# Side chains at the interface of a minibinder and holo-ACP synthase

The target was holo-[acyl-carrier-protein] synthase from Syntrophus aciditrophicus, an enzyme that attaches phosphopantetheine to acyl carrier protein.

Target sequence: MVHGTGIDLVDIDRLEKILMKWDMSFLKKVFSPAEIEYCAKRAFPAIHYAARFAAKESFLKSLGMGIGMGIPLKDIEVRNDPLGRPVLNLYGKALEILEKRGITTVHVSLSHSRSQAGAVVILEGLKD

Starting minibinder, 81 residues: GLSIIDEEDVSILISMEEYEGNLIVMLIVLDDESDGLIQLHLKMPKNEPGLLDEFIEKVKKNPKEFIKDDDSEEQIELKDN

A model of the two together, with the target as the first chain:
């Protein structure tokens, strides 16, 4: 059963300005060390940071009131499997909410154009 | 989406969604002296657009007043007085 969906778009250039201005001060608040390592190795890191930011936002939206639930963004981690496919790892409060709601599977997909990065999240779980 | 306000000494990232006639807003506040987590959660009536603008001006003026412990579960309700 689908328990929720979320979609978000992030302007790559606007996020890049924040990355250039604040660097690790911003990165450490929003992204895990693994996310930072992955994105920093890409030819255009801002695209990959923007996509991951969009994934975190999409996950929060998929929870309904997720933005209002005070979930730290770095607890919503985008990893890549060996085939390069994105997966979400959830920690802390995010994981607690998934367990309480009977959510068993989190799907994520990322995409980007020249100007925007986007993500979609689908929550699946047991029938009510 | 994501909105960004970029000032000389502070930047504010804004995410919002509507829920039951209210705006639910998350702010990520970046300033030179923020060593802790500055992630603010706001609730306001959606038909009061000036409330968010007024709060954002307060944050720009003195970000330190809004630094809290890592208790991101608290929500600040904005009202027109």
């Amino acid at each position: 059963m689908v328990h929720g969906t979320g979609i978000d778009l992030v302007d790559i250039d606007r996020l890049e300005k924040i990355l250039m201005k604040w660097d690790m001060s911003f990165l450490k608040k929003v992204f895990s060390p693994a996310e930072i390592e992955y994105c920093a190795k890409r030819a255009f890191p801002a695209i990959h940071y923007a996509a991951r930011f969009a994934a975190k936002e999409s996950f929060l939206k998929s929870l309904g009131m997720g933005i209002g639930m005070g979930i730290p963004l770095k607890d919503i981690e985008v990893r890549n499997d060996p085939l390069g496919r994105p997966v979400l790892n959830l920690y802390g409060k995010a994981l607690e909410i998934l367990e309480k709601r009977g959510i068993t599977t989190v799907h994520v997909s990322l995409s980007h154009s020249r100007s925007q990065a986007g993500a979609v999240v689908i929550l699946e779980g047991l029938k009510d | 989406g994501l909105s960004i306000i970029d000032e000389e000494d502070v930047s504010i990232l804004i995410s919002m969604e509507e829920y039951e006639g209210n705006l639910i807003v998350m702010l990520i506040v970046l300033d030179d002296e923020s060593d802790g987590l500055i992630q603010l959660h706001l609730k306001m009536p959606k038909n009061e657009p000036g409330l968010l603008d007024e709060f954002i001006e307060k944050v720009k003026k003195n970000p330190k007043e809004f630094i809290k412990d890592d208790d991101s579960e608290e929500q600040i309700e904005l009202k027109d007085n």

The target's site was largely helical. It combined hydrophobic residues (Ile18, Trp22, Phe26, Phe53), charged ones (Arg14, Lys21, Lys29, Glu57) and a glycine-rich stretch from Gly64 to Leu73. The binder faced it with four strands and several loops.

None of these binders was made or assayed; all structures and binding effects were computed. Each mutant was built on and compared with the baseline, the best design up to that point.

## 1. E8D

The binder's loop residue Glu8, hydrogen-bonded through its backbone to target Lys21, was shortened to aspartate. One would expect this mutant to bind just as tightly as the baseline. Asp8 kept the bond, which presumably depended little on the side chain. The substitution was not retained.

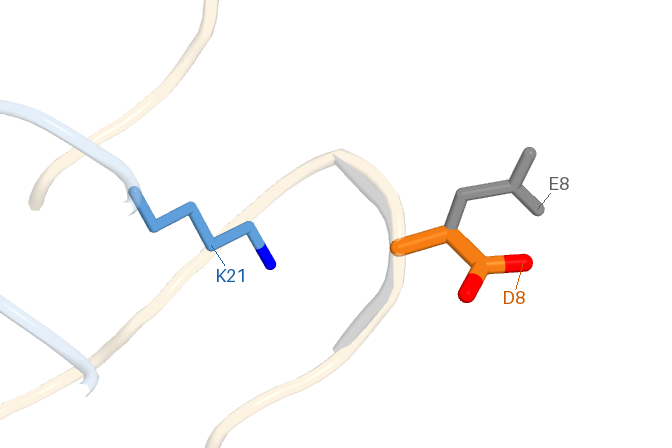
E8D beside target Lys21, with the old side chain gray, the new one orange and the target blue. The close-ups each come from a single predicted structure, whose polar contacts are dashed; a bond that most other predictions lack is treated as absent in the text.

## 2. E7D/E8K

Binder Glu7, in the first strand, and Glu8 both made backbone hydrogen bonds to target Lys21. In the prediction, E7D/E8K likely left complex formation unaffected, and the baseline stood. Both bonds survived, even with a charge reversed, again suggesting that the main chain did the work.

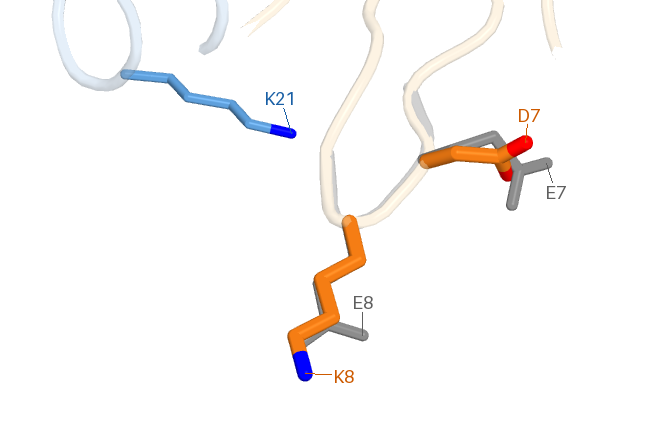
E7D/E8K beside target Lys21.

## 3. I4W

Binder Ile4, in the first strand, rested against target Arg14 and Ile18. The modeled complex suggested that I4W loosened binding relative to the baseline. The mutant could not be placed reliably; perhaps an indole was too bulky to lie against this helix.

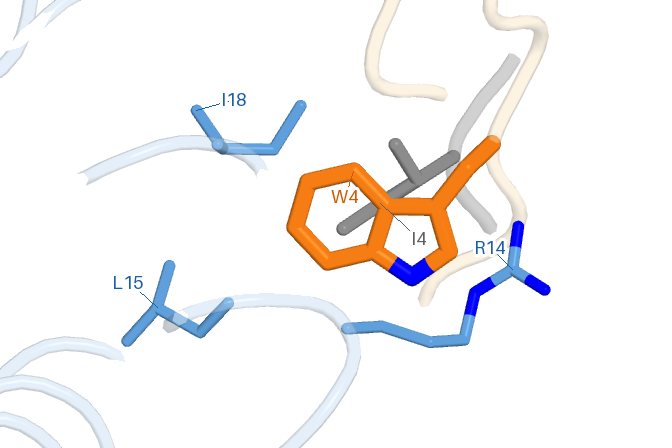
I4W with target Arg14, Leu15 and Ile18.

## 4. M26F

Binder Met26 reached from the third strand to target Leu73. Following M26F, the target was predicted to be bound worse than by the baseline. No dependable structure emerged, but a rigid ring may have fitted poorly where flexible methionine could adapt.

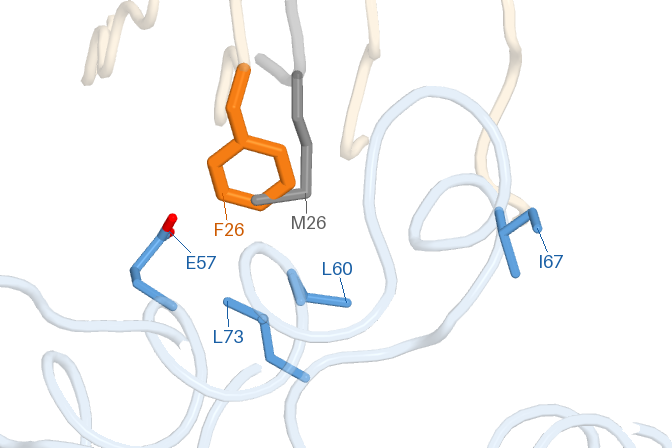
M26F with target Glu57, Leu60, Ile67 and Leu73.

## 5. S11V

Binder Ser11, in the second strand, lay against target Trp22 and hydrogen-bonded to it. The computed interaction of the S11V mutant lost strength against the baseline. Its geometry was uncertain, though valine's lack of a hydroxyl for that bond offered a plausible reason.

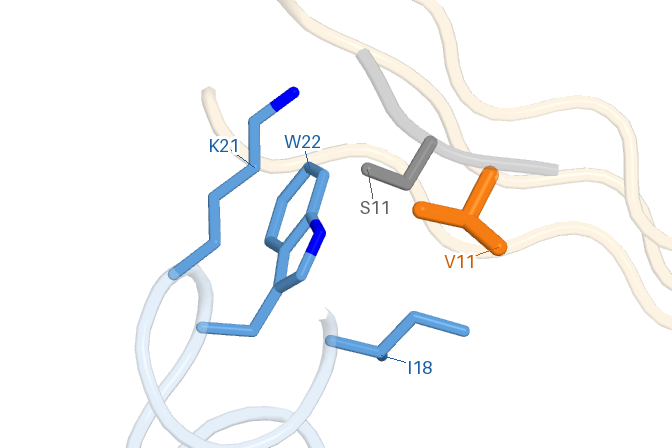
S11V with target Ile18, Lys21 and Trp22.

## 6. S34W

Consider S34W, at a binder loop serine with no lasting target contact. It did not change predicted binding and was not kept. Trp34 found no steady partner either. Neighboring Asp35 gained a hydrogen bond to target Ser25 and a salt bridge to target Lys28, without evident benefit.

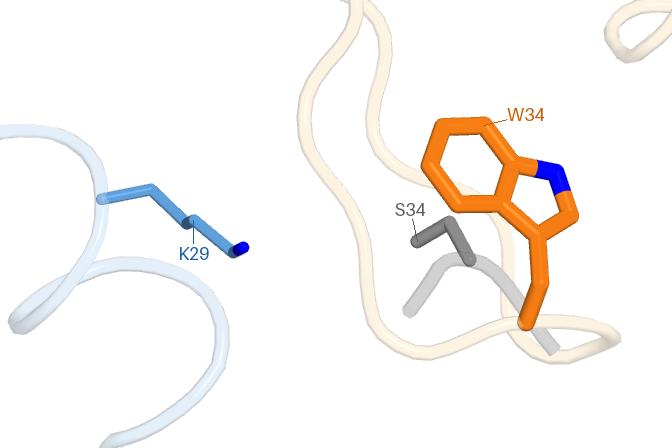
S34W with target Lys29.

## 7. H41K

Binder His41, in the fourth strand, hydrogen-bonded to the backbone of target Ile67 and touched Gly70. One would expect the H41K mutant to bind more weakly than the baseline. Its contacts could not be assigned. A flexible lysine probably could not reproduce the ring's combination of packing and directed hydrogen bonding.

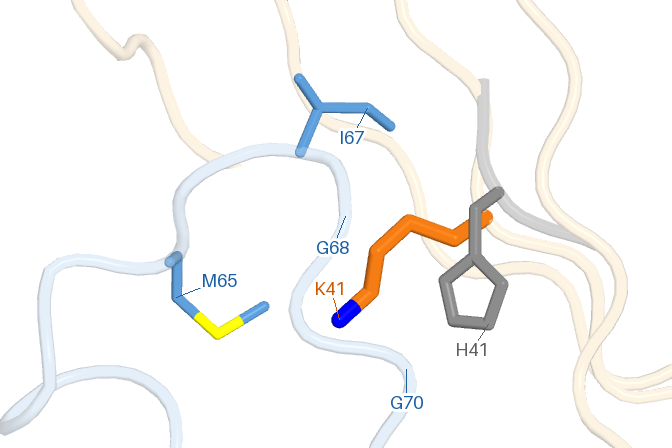
H41K with target Met65, Ile67, Gly68 and Gly70.

## 8. Q39D/H41K

This mutant repeated H41K and also replaced binder Gln39, which hydrogen-bonded from the same strand to the backbone of target Ile71. As modeled, the pair likely disfavored complex formation severely, and no reliable arrangement was found. The loss exceeded that of H41K alone, implicating Q39D, at least in this pairing: aspartate is shorter than glutamine and lacks its hydrogen-bond donor.

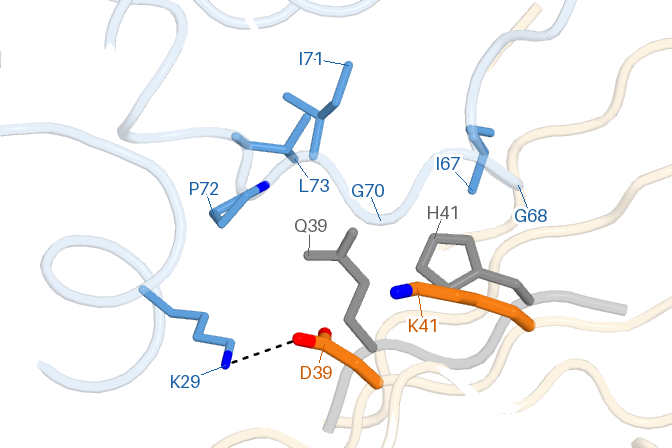
Q39D/H41K with target Lys29, Ile67, Gly70, Ile71 and nearby residues.

## 9. S72Y

The binder's loop residue Ser72 hydrogen-bonded to the backbone of target Gly70. The modeled complex suggested that S72Y did not change binding, so the baseline remained. Tyr72 held no persistent contact, while binder Glu17 and Ile24 gained packing against target Met65. The serine's bond may have been dispensable, or its loss offset.

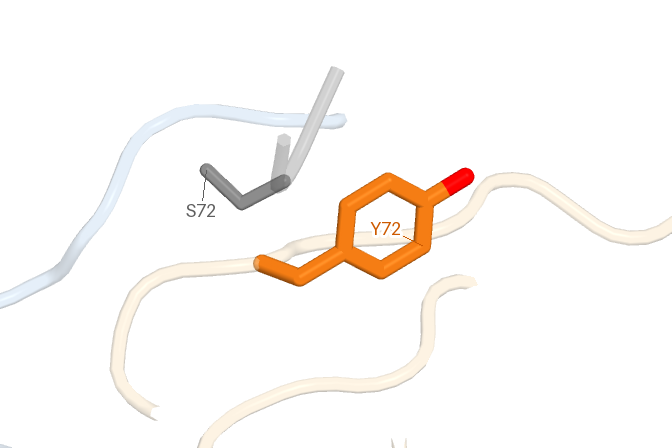
S72Y, with the old binder superimposed on the new pose.

## 10. D32W

Binder Asp32, in a loop, only grazed target Trp22. Following D32W, the target was expected to be bound less well than by the baseline. With no trustworthy model of the complex, crowding by the large ring was only a possible explanation.

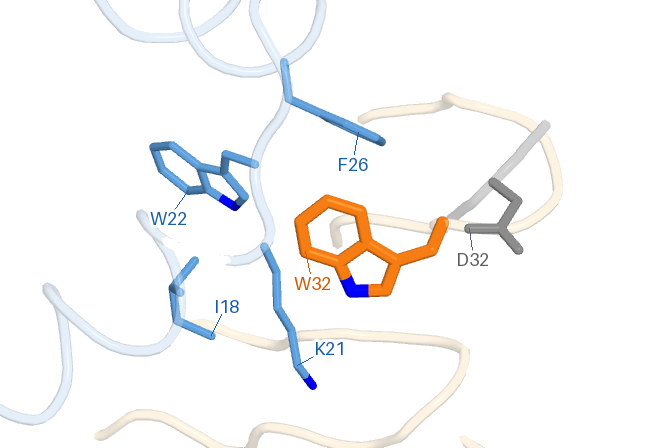
D32W with target Ile18, Lys21, Trp22 and Phe26.

## 11. M16W/L30H

Binder Met16, in the second strand, brushed target Ile67, while Leu30, in the third, nestled against target Trp22 and Phe26. The predicted interaction of M16W/L30H lost strength against the baseline, and its placement was unresolved. Polar histidine may have suited the aromatic patch less than leucine, but neither substitution was tried alone.

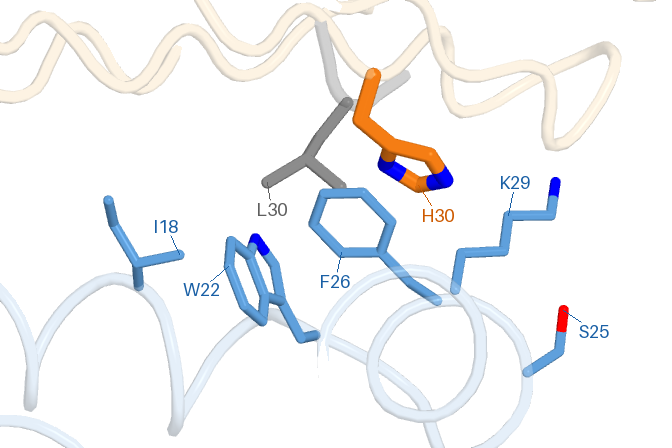
L30H with target Ile18, Trp22, Ser25, Phe26 and Lys29.

## 12. I24Y

Take I24Y, which replaced a third-strand binder isoleucine that touched target Ile67. It helped predicted binding, and the mutant became the baseline.

Tyr24 spread across target Met65, Ile67 and Gly68. Elsewhere, binder Glu17 gained packing with target Lys61, binder Tyr19 met target Gly64, and binder Gln75 hydrogen-bonded to the backbone of target Gly68. Glycines leave the main chain exposed, and a flat ring probably covered that surface better than a branched side chain.

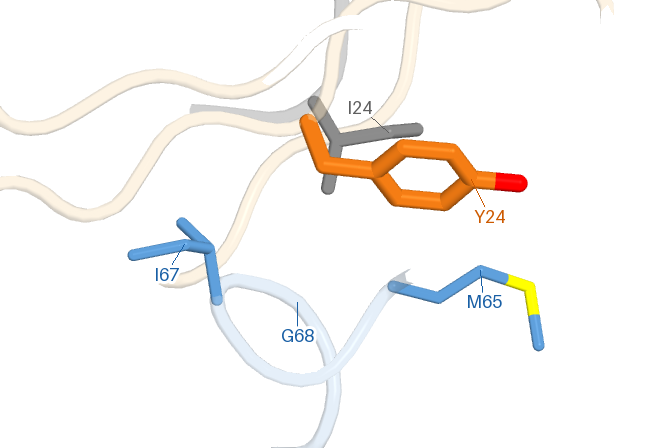
I24Y with target Met65, Ile67 and Gly68.

## 13. M26G

In the new baseline, binder Met26 contacted target Leu60 and Leu73. One would expect the M26G mutant to bind more weakly. Gly26 merely skimmed target Ile67 and Gly68. Binder Ser15 gained contact with Ile67, but Glu17 lost it, and binder Tyr19 lost target Gly64 and Met65. Since phenylalanine also fared poorly, this position seemed to need hydrophobic bulk of an adaptable shape.

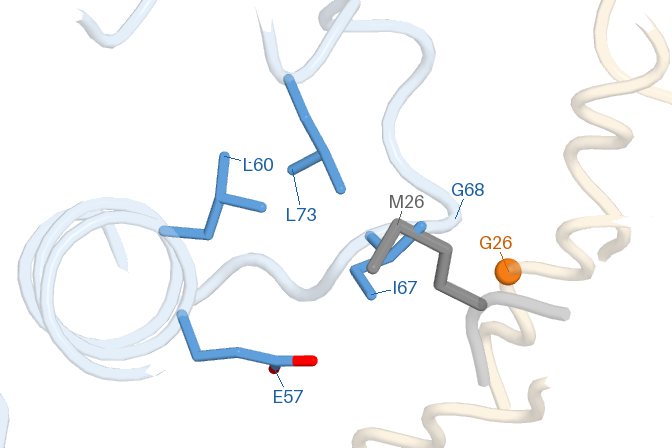
M26G with target Glu57, Leu60, Ile67, Gly68 and Leu73.

## 14. L37A

Binder Leu37, in the fourth strand, leaned on target Lys29. By the prediction, L37A likely favored complex formation, and it joined I24Y in the baseline.

Ala37 still touched Lys29. Binder Glu17 gained packing with target Met65 and hydrogen bonds to the backbone of Gly66 and Ile67, while binder Asp32 lost packing with target Trp22. The smaller side chain may have let the strands settle differently, although the local contact did not explain the gain.

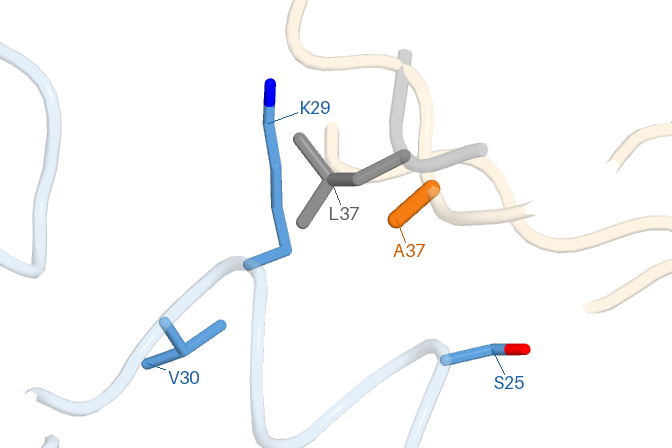
L37A with target Ser25, Lys29 and Val30.

## 15. L13E/Q39R

Binder Leu13, in the second strand, sat among target Ile18, Phe26 and Phe53, and binder Gln39 bonded to the backbone of target Ile71. The computed interaction of L13E/Q39R lost a great deal of strength against the baseline, leaving no credible binding geometry. Burying a carboxylate is generally costly, and arginine may have been too long for the backbone bond, but the two effects could not be separated.

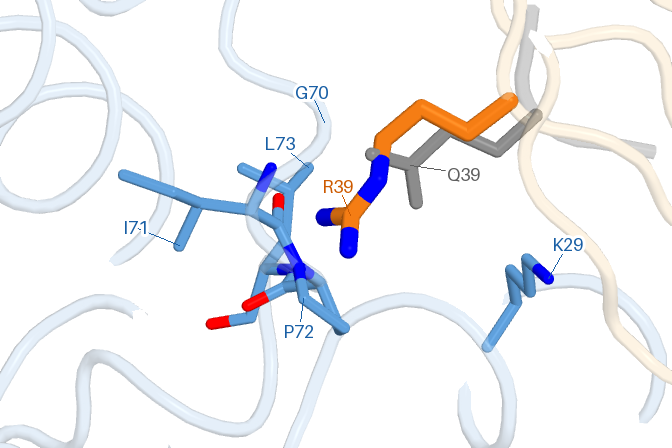
Q39R, overlaid on the earlier design's pose, with target Lys29 and Gly70 through Leu73.

## 16. E17Q/D32A

Binder Glu17, in the second strand, touched target Lys61, Met65 and Ile67 and hydrogen-bonded to the backbone of Gly66 and Ile67. Binder Asp32 scarcely reached target Trp22. Following E17Q/D32A, the target was predicted to be bound better than by the baseline, and both substitutions were carried forward.

Gln17 hydrogen-bonded to the backbone of target Lys61 and Gly64, packing against both and Ile67, and Ala32 settled on Trp22. Binder Asp35 gained a hydrogen bond to target Ser25, and binder Gln39 one to the backbone of target Leu73. Unlike a carboxylate, an amide can donate to backbone carbonyls, and a methyl group may have fitted beside Trp22 better than aspartate or bulky tryptophan. Either substitution, or both, could have supplied the gain.

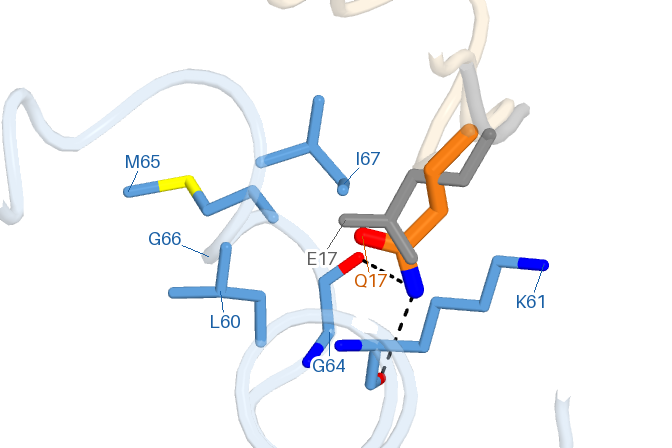
E17Q with target Leu60, Lys61 and Gly64 through Ile67.

## 17. I28Y

Binder Ile28, in the third strand, rested on target Phe53. The predicted interaction of the I28Y mutant was far weaker than the baseline's. Tyr28 instead touched target Phe26, Lys29 and Val30 and hydrogen-bonded to the Lys29 backbone. Meanwhile, binder Tyr24 lost target Ile67, binder Met26 lost target Leu60, and binder Gln39 lost its bond to target Leu73. The larger ring apparently made its own contacts at the expense of the surrounding fit.

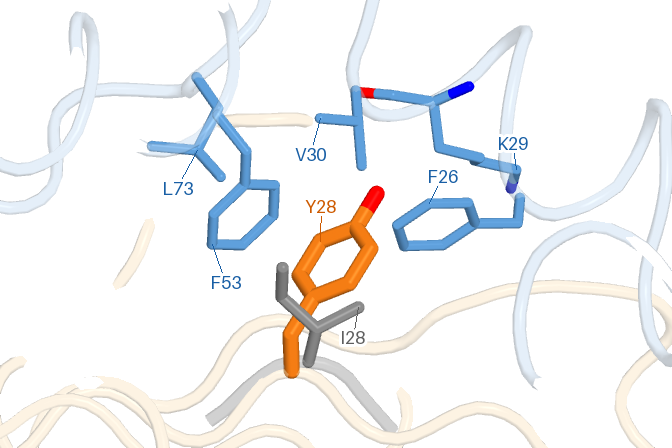
I28Y with target Phe26, Lys29, Val30, Phe53 and Leu73.

## What the target wanted from a binder

The best design was mutant 16, carrying E17Q/I24Y/D32A/L37A. It was predicted to bind far better than the start, with a confidently modeled interface.

Final sequence: GLSIIDEEDVSILISMQEYEGNLYVMLIVLDAESDGAIQLHLKMPKNEPGLLDEFIEKVKKNPKEFIKDDDSEEQIELKDN

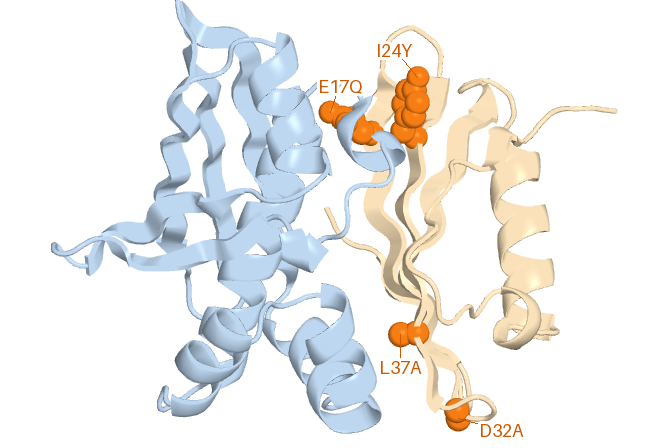
The final complex, with the target pale blue, the binder pale orange and side chains that differ from the start as orange spheres.

Against the target's hydrophobic patch of Ile18, Trp22, Phe26 and Phe53, the predictions favored medium-sized aliphatic side chains on the binder (Ile4, Leu13, Ile28, Leu30), with a hydroxyl at Ser11 and small alanines at positions 32 and 37. Along the glycine-rich stretch, they favored a binder with a flat ring at Tyr24, a flexible hydrophobe at Met26, amides at Gln17 and Gln39 to engage the target backbone, and histidine over lysine at position 41. The evidence for positions 13, 17, 30, 32 and 39 came only from paired substitutions.

Binder positions 7, 8, 34 and 72 tolerated the changes tried. The predictions argued against large rings at positions 4, 26, 28 and 32, against removing the Met26 side chain or the Ser11 hydroxyl and, less certainly, against charges at positions 13 and 39.